Q: The target is a bacterial DUF3052 domain-containing protein: MQIFATRLAELRAFAKKLPKHAAPNALLWISYPKKTSKTGSDLSRDVIREAMNSTGWRAVSIAAIDEVWSALRFRPAAHVGSRSKRGPG

The starting nanobody, numbered sequentially, is: QVKLEESGGGLVQAGGSLRLSCAASGRISSETIMGWFRQTPGKERELVAAINREGTPLHYADSVKGRFTISRDNAKSTVYLQMNSLKPEDTAVYYCAAIDLGRNRKYWGPGTQVTVSS

In silico complex, binder last:
Amino acid sequence: MQIFATRLAELRAFAKKLPKHAAPNALLWISYPKKTSKTGSDLSRDVIREAMNSTGWRAVSIAAIDEVWSALRFRPAAHVGSRSKRGPG
Amino acid sequence: QVKLEESGGGLVQAGGSLRLSCAASGRISSETIMGWFRQTPGKERELVAAINREGTPLHYADSVKGRFTISRDNAKSTVYLQMNSLKPEDTAVYYCAAIDLGRNRKYWGPGTQVTVSS
Repeated sequence: MQIFATRLAELRAFAKKLPKHAAPNALLWISYPKKTSKTGSDLSRDVIREAMNSTGWRAVSIAAIDEVWSALRFRPAAHVGSRSKRGPG
Repeated sequence: QVKLEESGGGLVQAGGSLRLSCAASGRISSETIMGWFRQTPGKERELVAAINREGTPLHYADSVKGRFTISRDNAKSTVYLQMNSLKPEDTAVYYCAAIDLGRNRKYWGPGTQVTVSS
């Protein structure tokens, strides 16, 4: 599941539509303009993480799209704590 | 591992239309976004439109909403950008991109020039 957002209002509207019960291996990517871009966006990694706190989804990684756009990867909170036994590396 | 080949750029008068094509080869993961970017000299690169693997548009830049349409034909492994009502400010090099979010990898086409004259 992927979305793009440039405004906090867009993200909040999307967050209201998220299912209350997500599959344990479900993925969500939220793409947003970087803080260093000249877009005037009110989004950042910390703003998005905070807005998502009440949804039961937790940020687990970040990817760069280009000089302007980043993407945060979210998983259901119940899944985040269970990943640890993959061995070294 | 993904190769992208763009076509359809050229010179067109204001108010005209062009359709850009991007042929993709190689394995496209379910976490991959396809997109069109553009860049003019002296300006930052702009995301123009993005589409998911299933063919649902994810984003349009405000400057192109209502004029440009992103689409894809999965049987042909091709992504399109239909550009209508072109303006001189749409003049740029347009790049097709495959953005593999899961592997944090990006693949770019070589770019195609679009020039809109008044």

A: All structures and effects of sequence changes here are computed predictions, not measurements.

Q: The binder's Leu58, in CDR2, rests against target Gln2 and Phe4. Its Lys106, in CDR3, lies against target Ile65 and hydrogen-bonds to that residue's backbone. Do Leu58Ala and Lys106Asn help or harm predicted binding?

A: They harm it. Asn106 keeps the hydrogen bond but loses the packing, and Ala58 only grazes Phe4. Binder Glu31 gains a backbone hydrogen bond to Gln2, but the shorter side chains probably bury too little nonpolar surface.

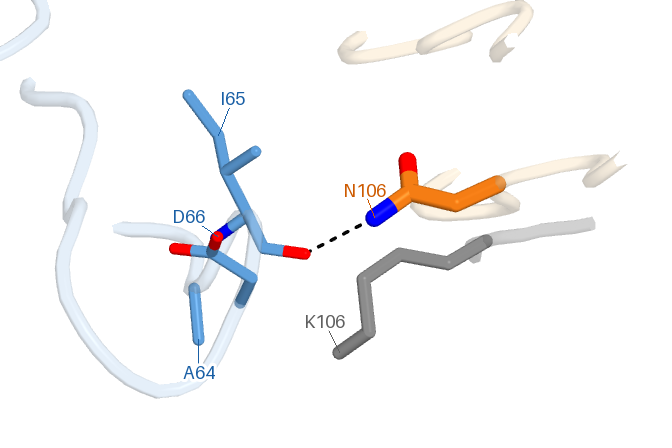
Lys106Asn beside target Ala64, Ile65 and Asp66, with the old side chain gray, the new one orange and target residues blue. These views use one predicted model apiece and draw its polar contacts as dashes; only those that persist from model to model count as bonds in the text.

Q: Binder Glu31, in CDR1, touches target Leu27, hydrogen-bonds to Trp29 and forms a salt bridge with Arg73. Do Glu31Trp and Lys106Met cost the starting design affinity?

A: Yes, the predicted loss is large, and no reliable pose emerges. Tryptophan may crowd the site, though either change could be responsible.

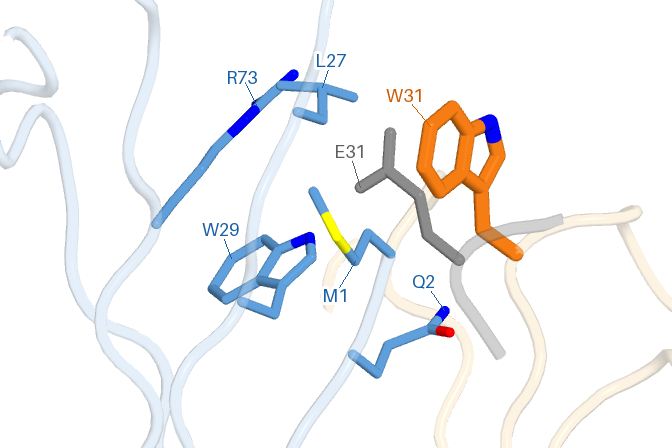
Glu31Trp overlaid on the earlier pose, near target Leu27, Trp29 and Arg73.

Q: Binder Ile33 meets target Gln2 and Phe4, while binder His59 meets Phe4 and Trp69. Is Ile33His with Leu58Gly and His59Tyr affinity-enhancing, affinity-reducing or neutral?

A: Strongly affinity-reducing in the prediction, with the binder's placement uncertain. Losing the aliphatic side chains around Phe4 plausibly weakens a hydrophobic cluster.

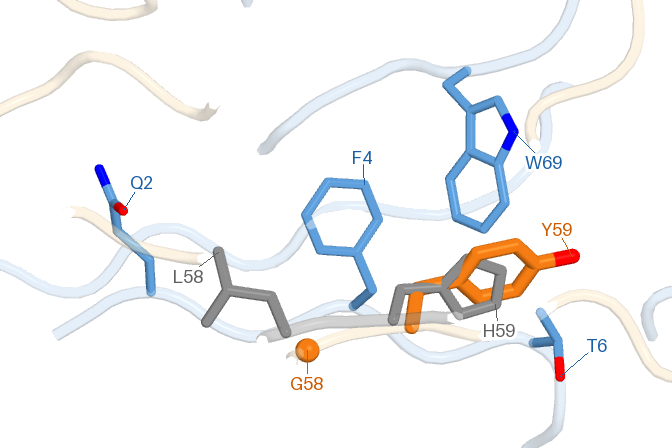
His59Tyr and Leu58Gly near target Gln2, Phe4 and Trp69.

Q: Binder Asn52 only brushes target Gln2, whereas Leu101, in CDR3, nestles against target Trp29, Ile65 and Ala71. After Asn52Phe and Leu101Gly, how well does it bind?

A: Probably far less well, with no dependable predicted pose. Glycine would leave that hydrophobic patch unfilled and loosen the loop, although Phe52 may contribute.

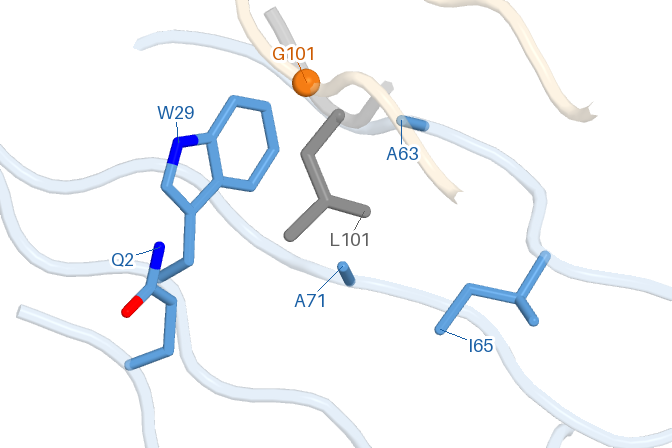
Leu101Gly overlaid on the earlier pose, near target Trp29, Ile65 and Ala71.

Q: Binder Ser30 hardly reaches target Gln2. How do Ser30Gln and Leu101Phe affect the thermodynamic favourability of binding?

A: It is predicted to go down. Gln30 remains marginal. Phe101 keeps leucine's partners and adds Gln2, but binder Glu31 loses its salt bridge to target Arg73. The larger ring may shift the fit.

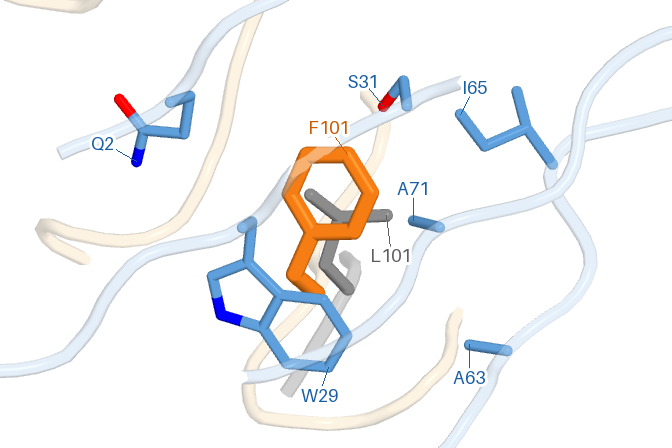
Leu101Phe among target Gln2, Trp29, Ile65 and Ala71.

Q: Binder Gly102 just skims target Trp29. Does combining Leu101Tyr, Gly102Ala and Lys106Leu help or harm?

A: It harms predicted binding greatly, leaving no trustworthy pose. Tyrosine may be too bulky for leucine's place, and Leu106 has no side-chain donor for the backbone of target Ile65.

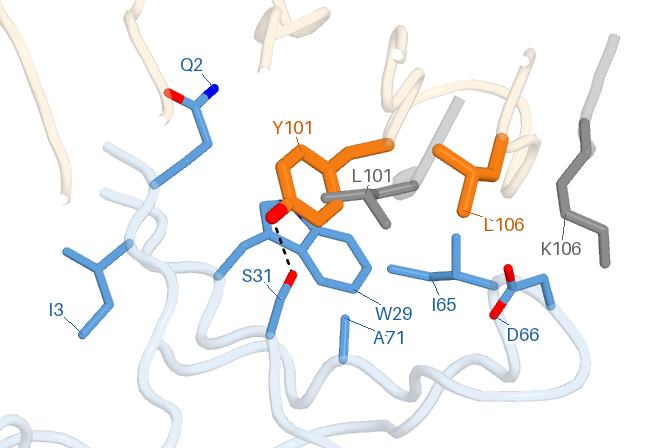
Leu101Tyr and Lys106Leu near target Trp29, Ile65 and Ala71.

Q: Binder Met34, in CDR1, has no consistent target contact. With Met34Leu and Glu31Ser, at the residue paired with target Arg73, is affinity lost?

A: No, predicted affinity rises greatly, and both changes are carried forward. Ser31 gives up the salt bridge but hydrogen-bonds to and rests against target Trp29. Binder Thr32 gains a backbone hydrogen bond to target Gln2, Ile33 trades Gln2 for target Ile65, and binder Ile99 leaves Ile65. Leu34 makes no lasting contact. CDR1 may settle better, through either change or both.

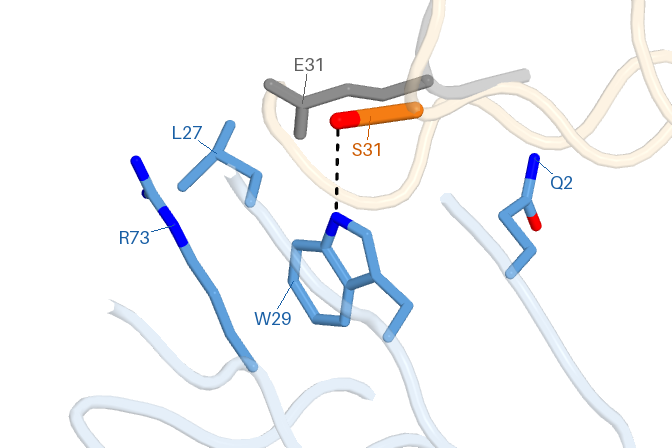
Glu31Ser near target Leu27, Trp29 and Arg73.

Q: In the best design so far, Ser30 makes a backbone hydrogen bond to target Gln2, while His59 and Lys106 keep their partners. How would you classify Ser30Phe, His59Trp and Lys106Asn together?

A: As sharply affinity-reducing, by prediction. Without a credible pose, no single cause stands out, though Asn106 earlier gave up packing against target Ile65.

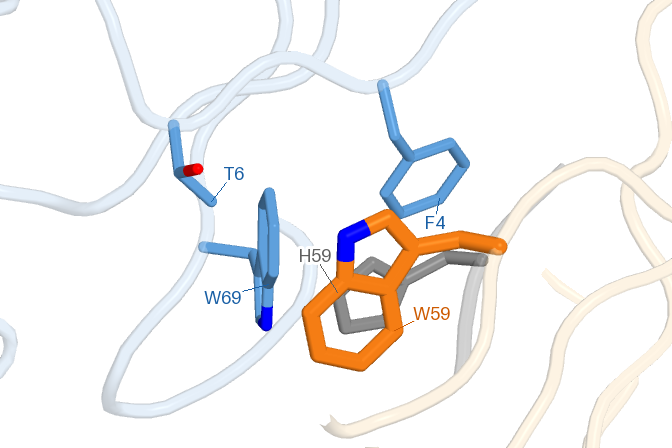
His59Trp near target Phe4, Thr6 and Trp69.

Q: Binder Ala50, in CDR2, sits against target Phe4, and binder Ser31 against target Trp29. How well does it bind after Ser31Tyr and Ala50Asn?

A: Probably much less well, and the predicted placement is unreliable. Tyrosine may crowd Trp29, while asparagine brings a polar amide to a hydrophobic contact.

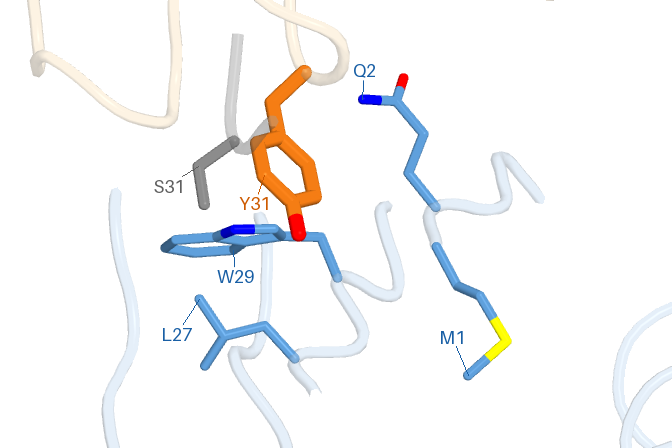
Ser31Tyr near target Gln2, Leu27 and Trp29.

Q: Binder Ile28 makes no regular contact, and Ile33 touches target Phe4 and Ile65. What do Ile28Thr, Ser31Asp and Ile33Leu do to the favourability of binding?

A: It drops steeply in the prediction. Asp31 touches target Trp29 without the hydrogen bond, Leu33 swaps Ile65 for Gln2, and Thr28 stays clear. Binder Asn104 reaches target Ala63, but binder Thr32 loses its bond to Gln2 and Leu101 leaves target Ala71. CDR1 seems to sit less well.

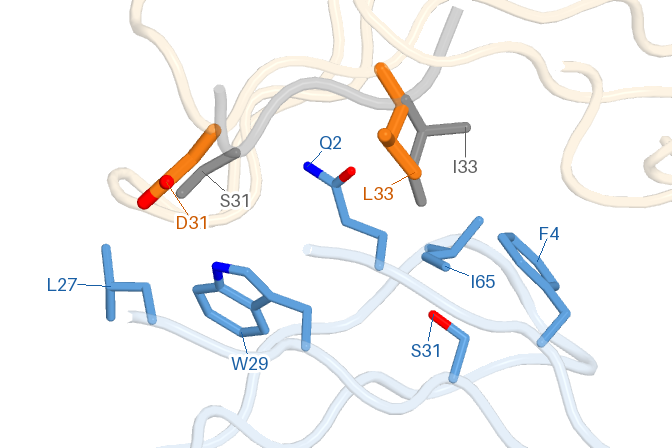
Ser31Asp and Ile33Leu near target Gln2, Phe4, Trp29 and Ile65.

Q: Binder Ser31 and Gly102 lie by target Trp29, and His59 by target Phe4 and Trp69. Do Ser31Thr, His59Lys and Gly102Phe help or harm?

A: They harm modelled binding severely, and the pose is unresolved. Lysine replaces a ring with a flexible, charged chain beside aromatic residues, and the other changes may crowd Trp29.

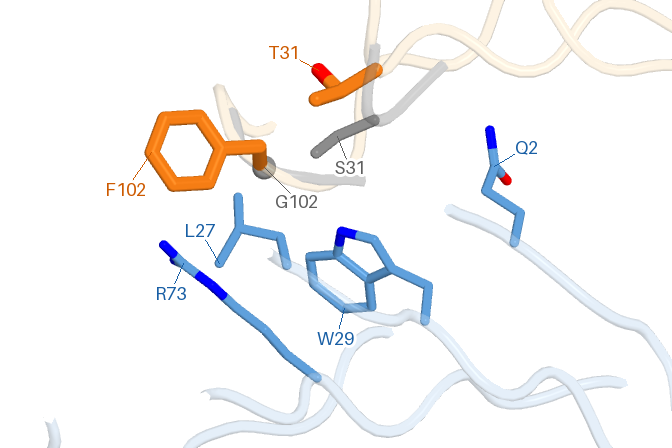
Ser31Thr and Gly102Phe overlaid on the earlier pose, near target Leu27 and Trp29.

Q: Binder Thr32 holds target Gln2 through a backbone hydrogen bond, Leu58 touches target Phe4, and Leu101 touches target Trp29. Do Thr32Ile, Leu58Phe and Leu101Ile lose affinity?

A: Yes, a great deal is predicted to be lost, with no convincing pose. All the new residues are hydrophobic, so shape may matter as much as oiliness.

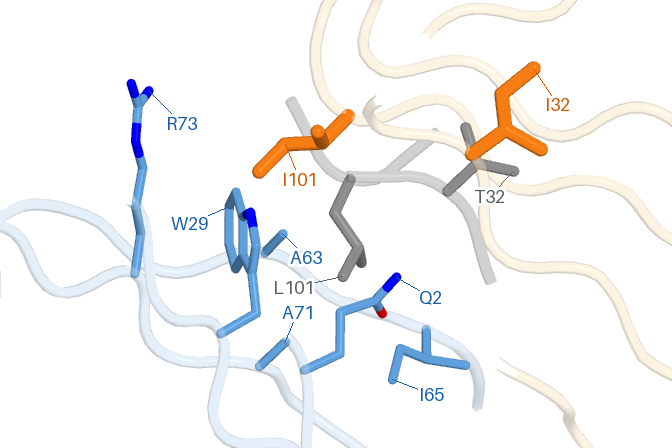
Leu101Ile and Thr32Ile overlaid on the earlier pose, near target Gln2, Trp29 and Ile65.

Q: Binder Asn104, in CDR3, has no stable contact. How does Asn104Asp classify when combined with Ser31Asp and Ile33Leu, beside target Trp29 and Phe4?

A: As strongly affinity-reducing in the prediction. Asp31 again lacks the hydrogen bond to Trp29, and binder Lys106 loses its bond to target Ile65. Leu33 keeps isoleucine's partners, and Asp104 stays clear. The lost hydrogen bonds may explain the drop.

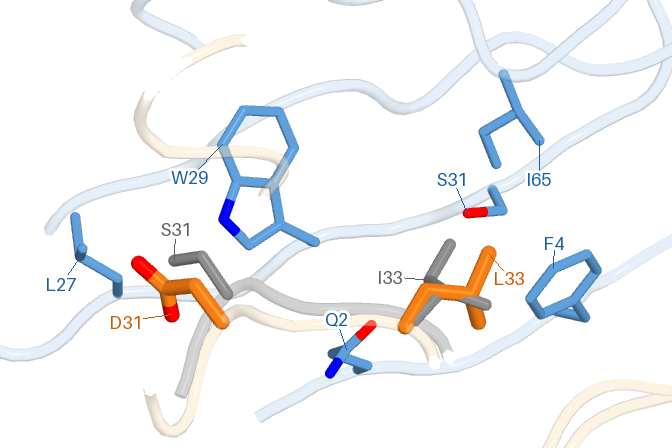
Ile33Leu and Ser31Asp near target Phe4, Trp29 and Ile65.

Q: Binder Leu58 still covers target Gln2 and Phe4, and Lys106 holds target Ile65. After Leu58Asn and Lys106Gly, how well does it bind?

A: Probably far less well, as no firm pose is predicted. Both changes remove nonpolar surface, and glycine also gives up lysine's hydrogen-bonding group.

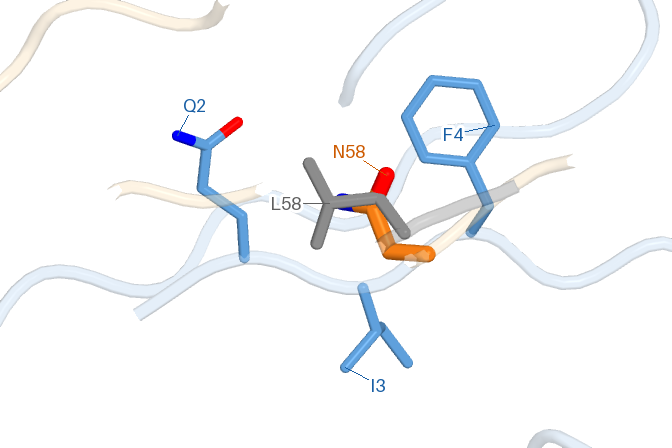
Leu58Asn overlaid on the earlier pose, near target Gln2, Ile3 and Phe4.

Q: Ser31Glu restores the binder's original residue beside target Trp29. Paired with Asn104Asp, at the contact-free position, how does it affect favourability?

A: It is predicted to be about unaffected, so the best design so far stays. Glu31 bonds to Trp29 and regains target Leu27 and Arg73, while Asp104 stays clear. Binder Lys106 adds a hydrogen bond to the backbone of target Ala64, but Leu101 leaves target Ile65. Glutamate seems acceptable here, which suggests that Met34Leu contributed to the earlier gain.

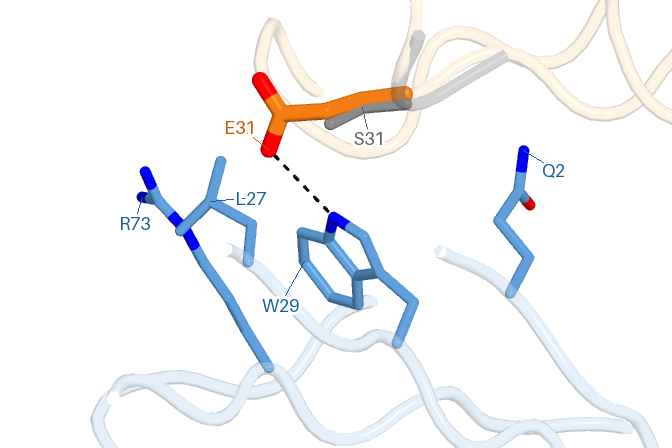
Ser31Glu near target Leu27, Trp29 and Arg73.

Q: Binder Ser29 has no persistent contact, Ser30 bonds to target Gln2, and His59 meets target Phe4 and Trp69. Do Ser29Asp, Ser30Glu and His59Trp help or harm?

A: They help predicted binding, and all are carried forward. Glu30 keeps the backbone hydrogen bond and adds packing against target Leu27, while Asp29 stays clear. Trp59 keeps histidine's partners, perhaps covering them more fully. His59Trp also appeared in a much poorer design, so its companions matter and it cannot take sole credit.

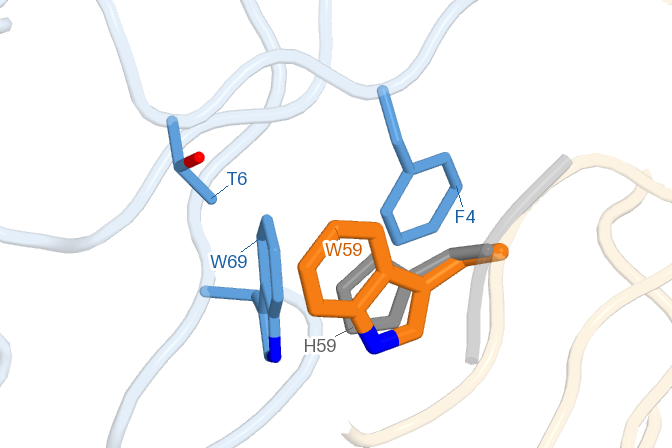
His59Trp beside target Phe4, Thr6 and Trp69.

Q: Do Ser31Asp, beside target Trp29, and Trp59His, against target Phe4 and Trp69, cost the best design so far affinity?

A: Yes, the computed loss is large. His59 keeps the same partners, and Asp31 hydrogen-bonds to both Trp29 and, through backbone, target Gln2. However, binder Glu30 leaves target Leu27 and Thr32 loses its bond to Gln2. Aspartate may unsettle CDR1 even when it bonds to Trp29, and the smaller ring may also cost something.

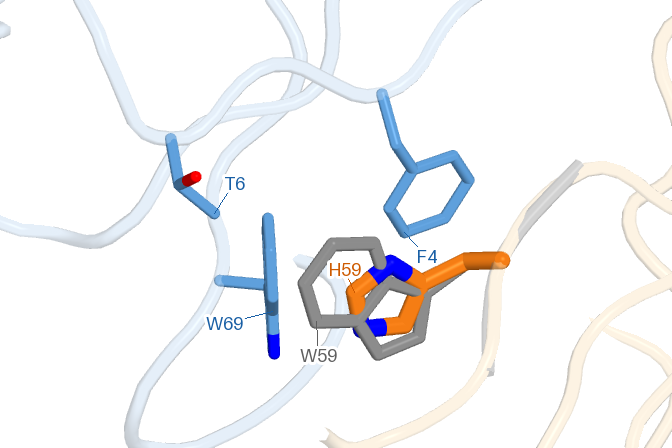
Trp59His beside target Phe4, Thr6 and Trp69.

Q: In the binder's CDR2, Asn52 grazes target Gln2, while Leu58 and Trp59 both touch target Phe4. How do Asn52Tyr, Leu58Phe and Trp59Ile classify?

A: As heavily affinity-reducing by prediction, without a well-defined pose. New rings at 52 and 58 may crowd the interface, while Ile59 removes an aromatic partner for Phe4.

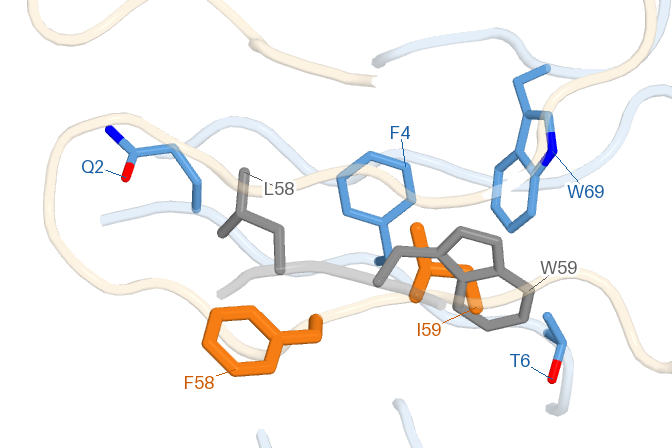
Trp59Ile and Leu58Phe near target Gln2, Phe4 and Trp69.

Q: Which design is best overall?

A: The one carrying Ser29Asp, Ser30Glu, Glu31Ser, Met34Leu and His59Trp. It is predicted to bind far better than the start, with a confidently modelled interface: QVKLEESGGGLVQAGGSLRLSCAASGRIDESTILGWFRQTPGKERELVAAINREGTPLWYADSVKGRFTISRDNAKSTVYLQMNSLKPEDTAVYYCAAIDLGRNRKYWGPGTQVTVSS

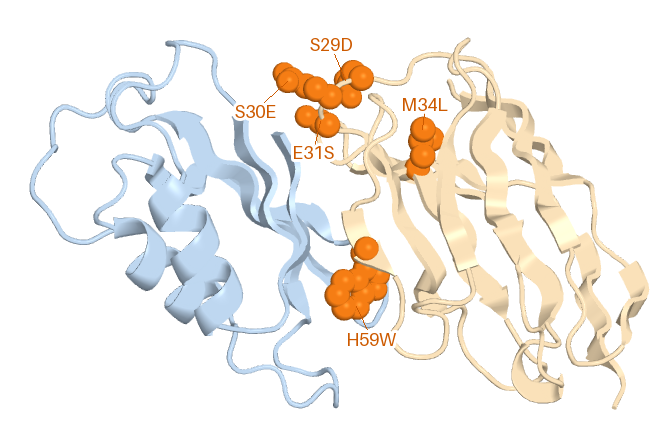
The final complex, with the target pale blue, the binder pale orange and side chains differing from the start as orange spheres.

Q: What does this target want from a binder?

A: The predictions favor hydrophobic cover for target Phe4 and Trp69, supplied by binder Ile33, Leu47, Ala50, Leu58 and a ring at 59, tryptophan in the best design. They favor Leu101 against target Trp29, Ile65 and Ala71, with Ile99 packing alongside and Lys106 bonding to the backbone of Ile65. In CDR1, they favor Leu34, backbone hydrogen bonds from 30 and 32 to target Gln2, Glu30 against target Leu27, and serine or glutamate at 31 bonding to target Trp29.

They argue against aspartate or aromatic residues at binder position 31, and against replacing Ile33, Leu58, Leu101 or Lys106. Because the changes always came in groups, these preferences for individual positions remain inferences.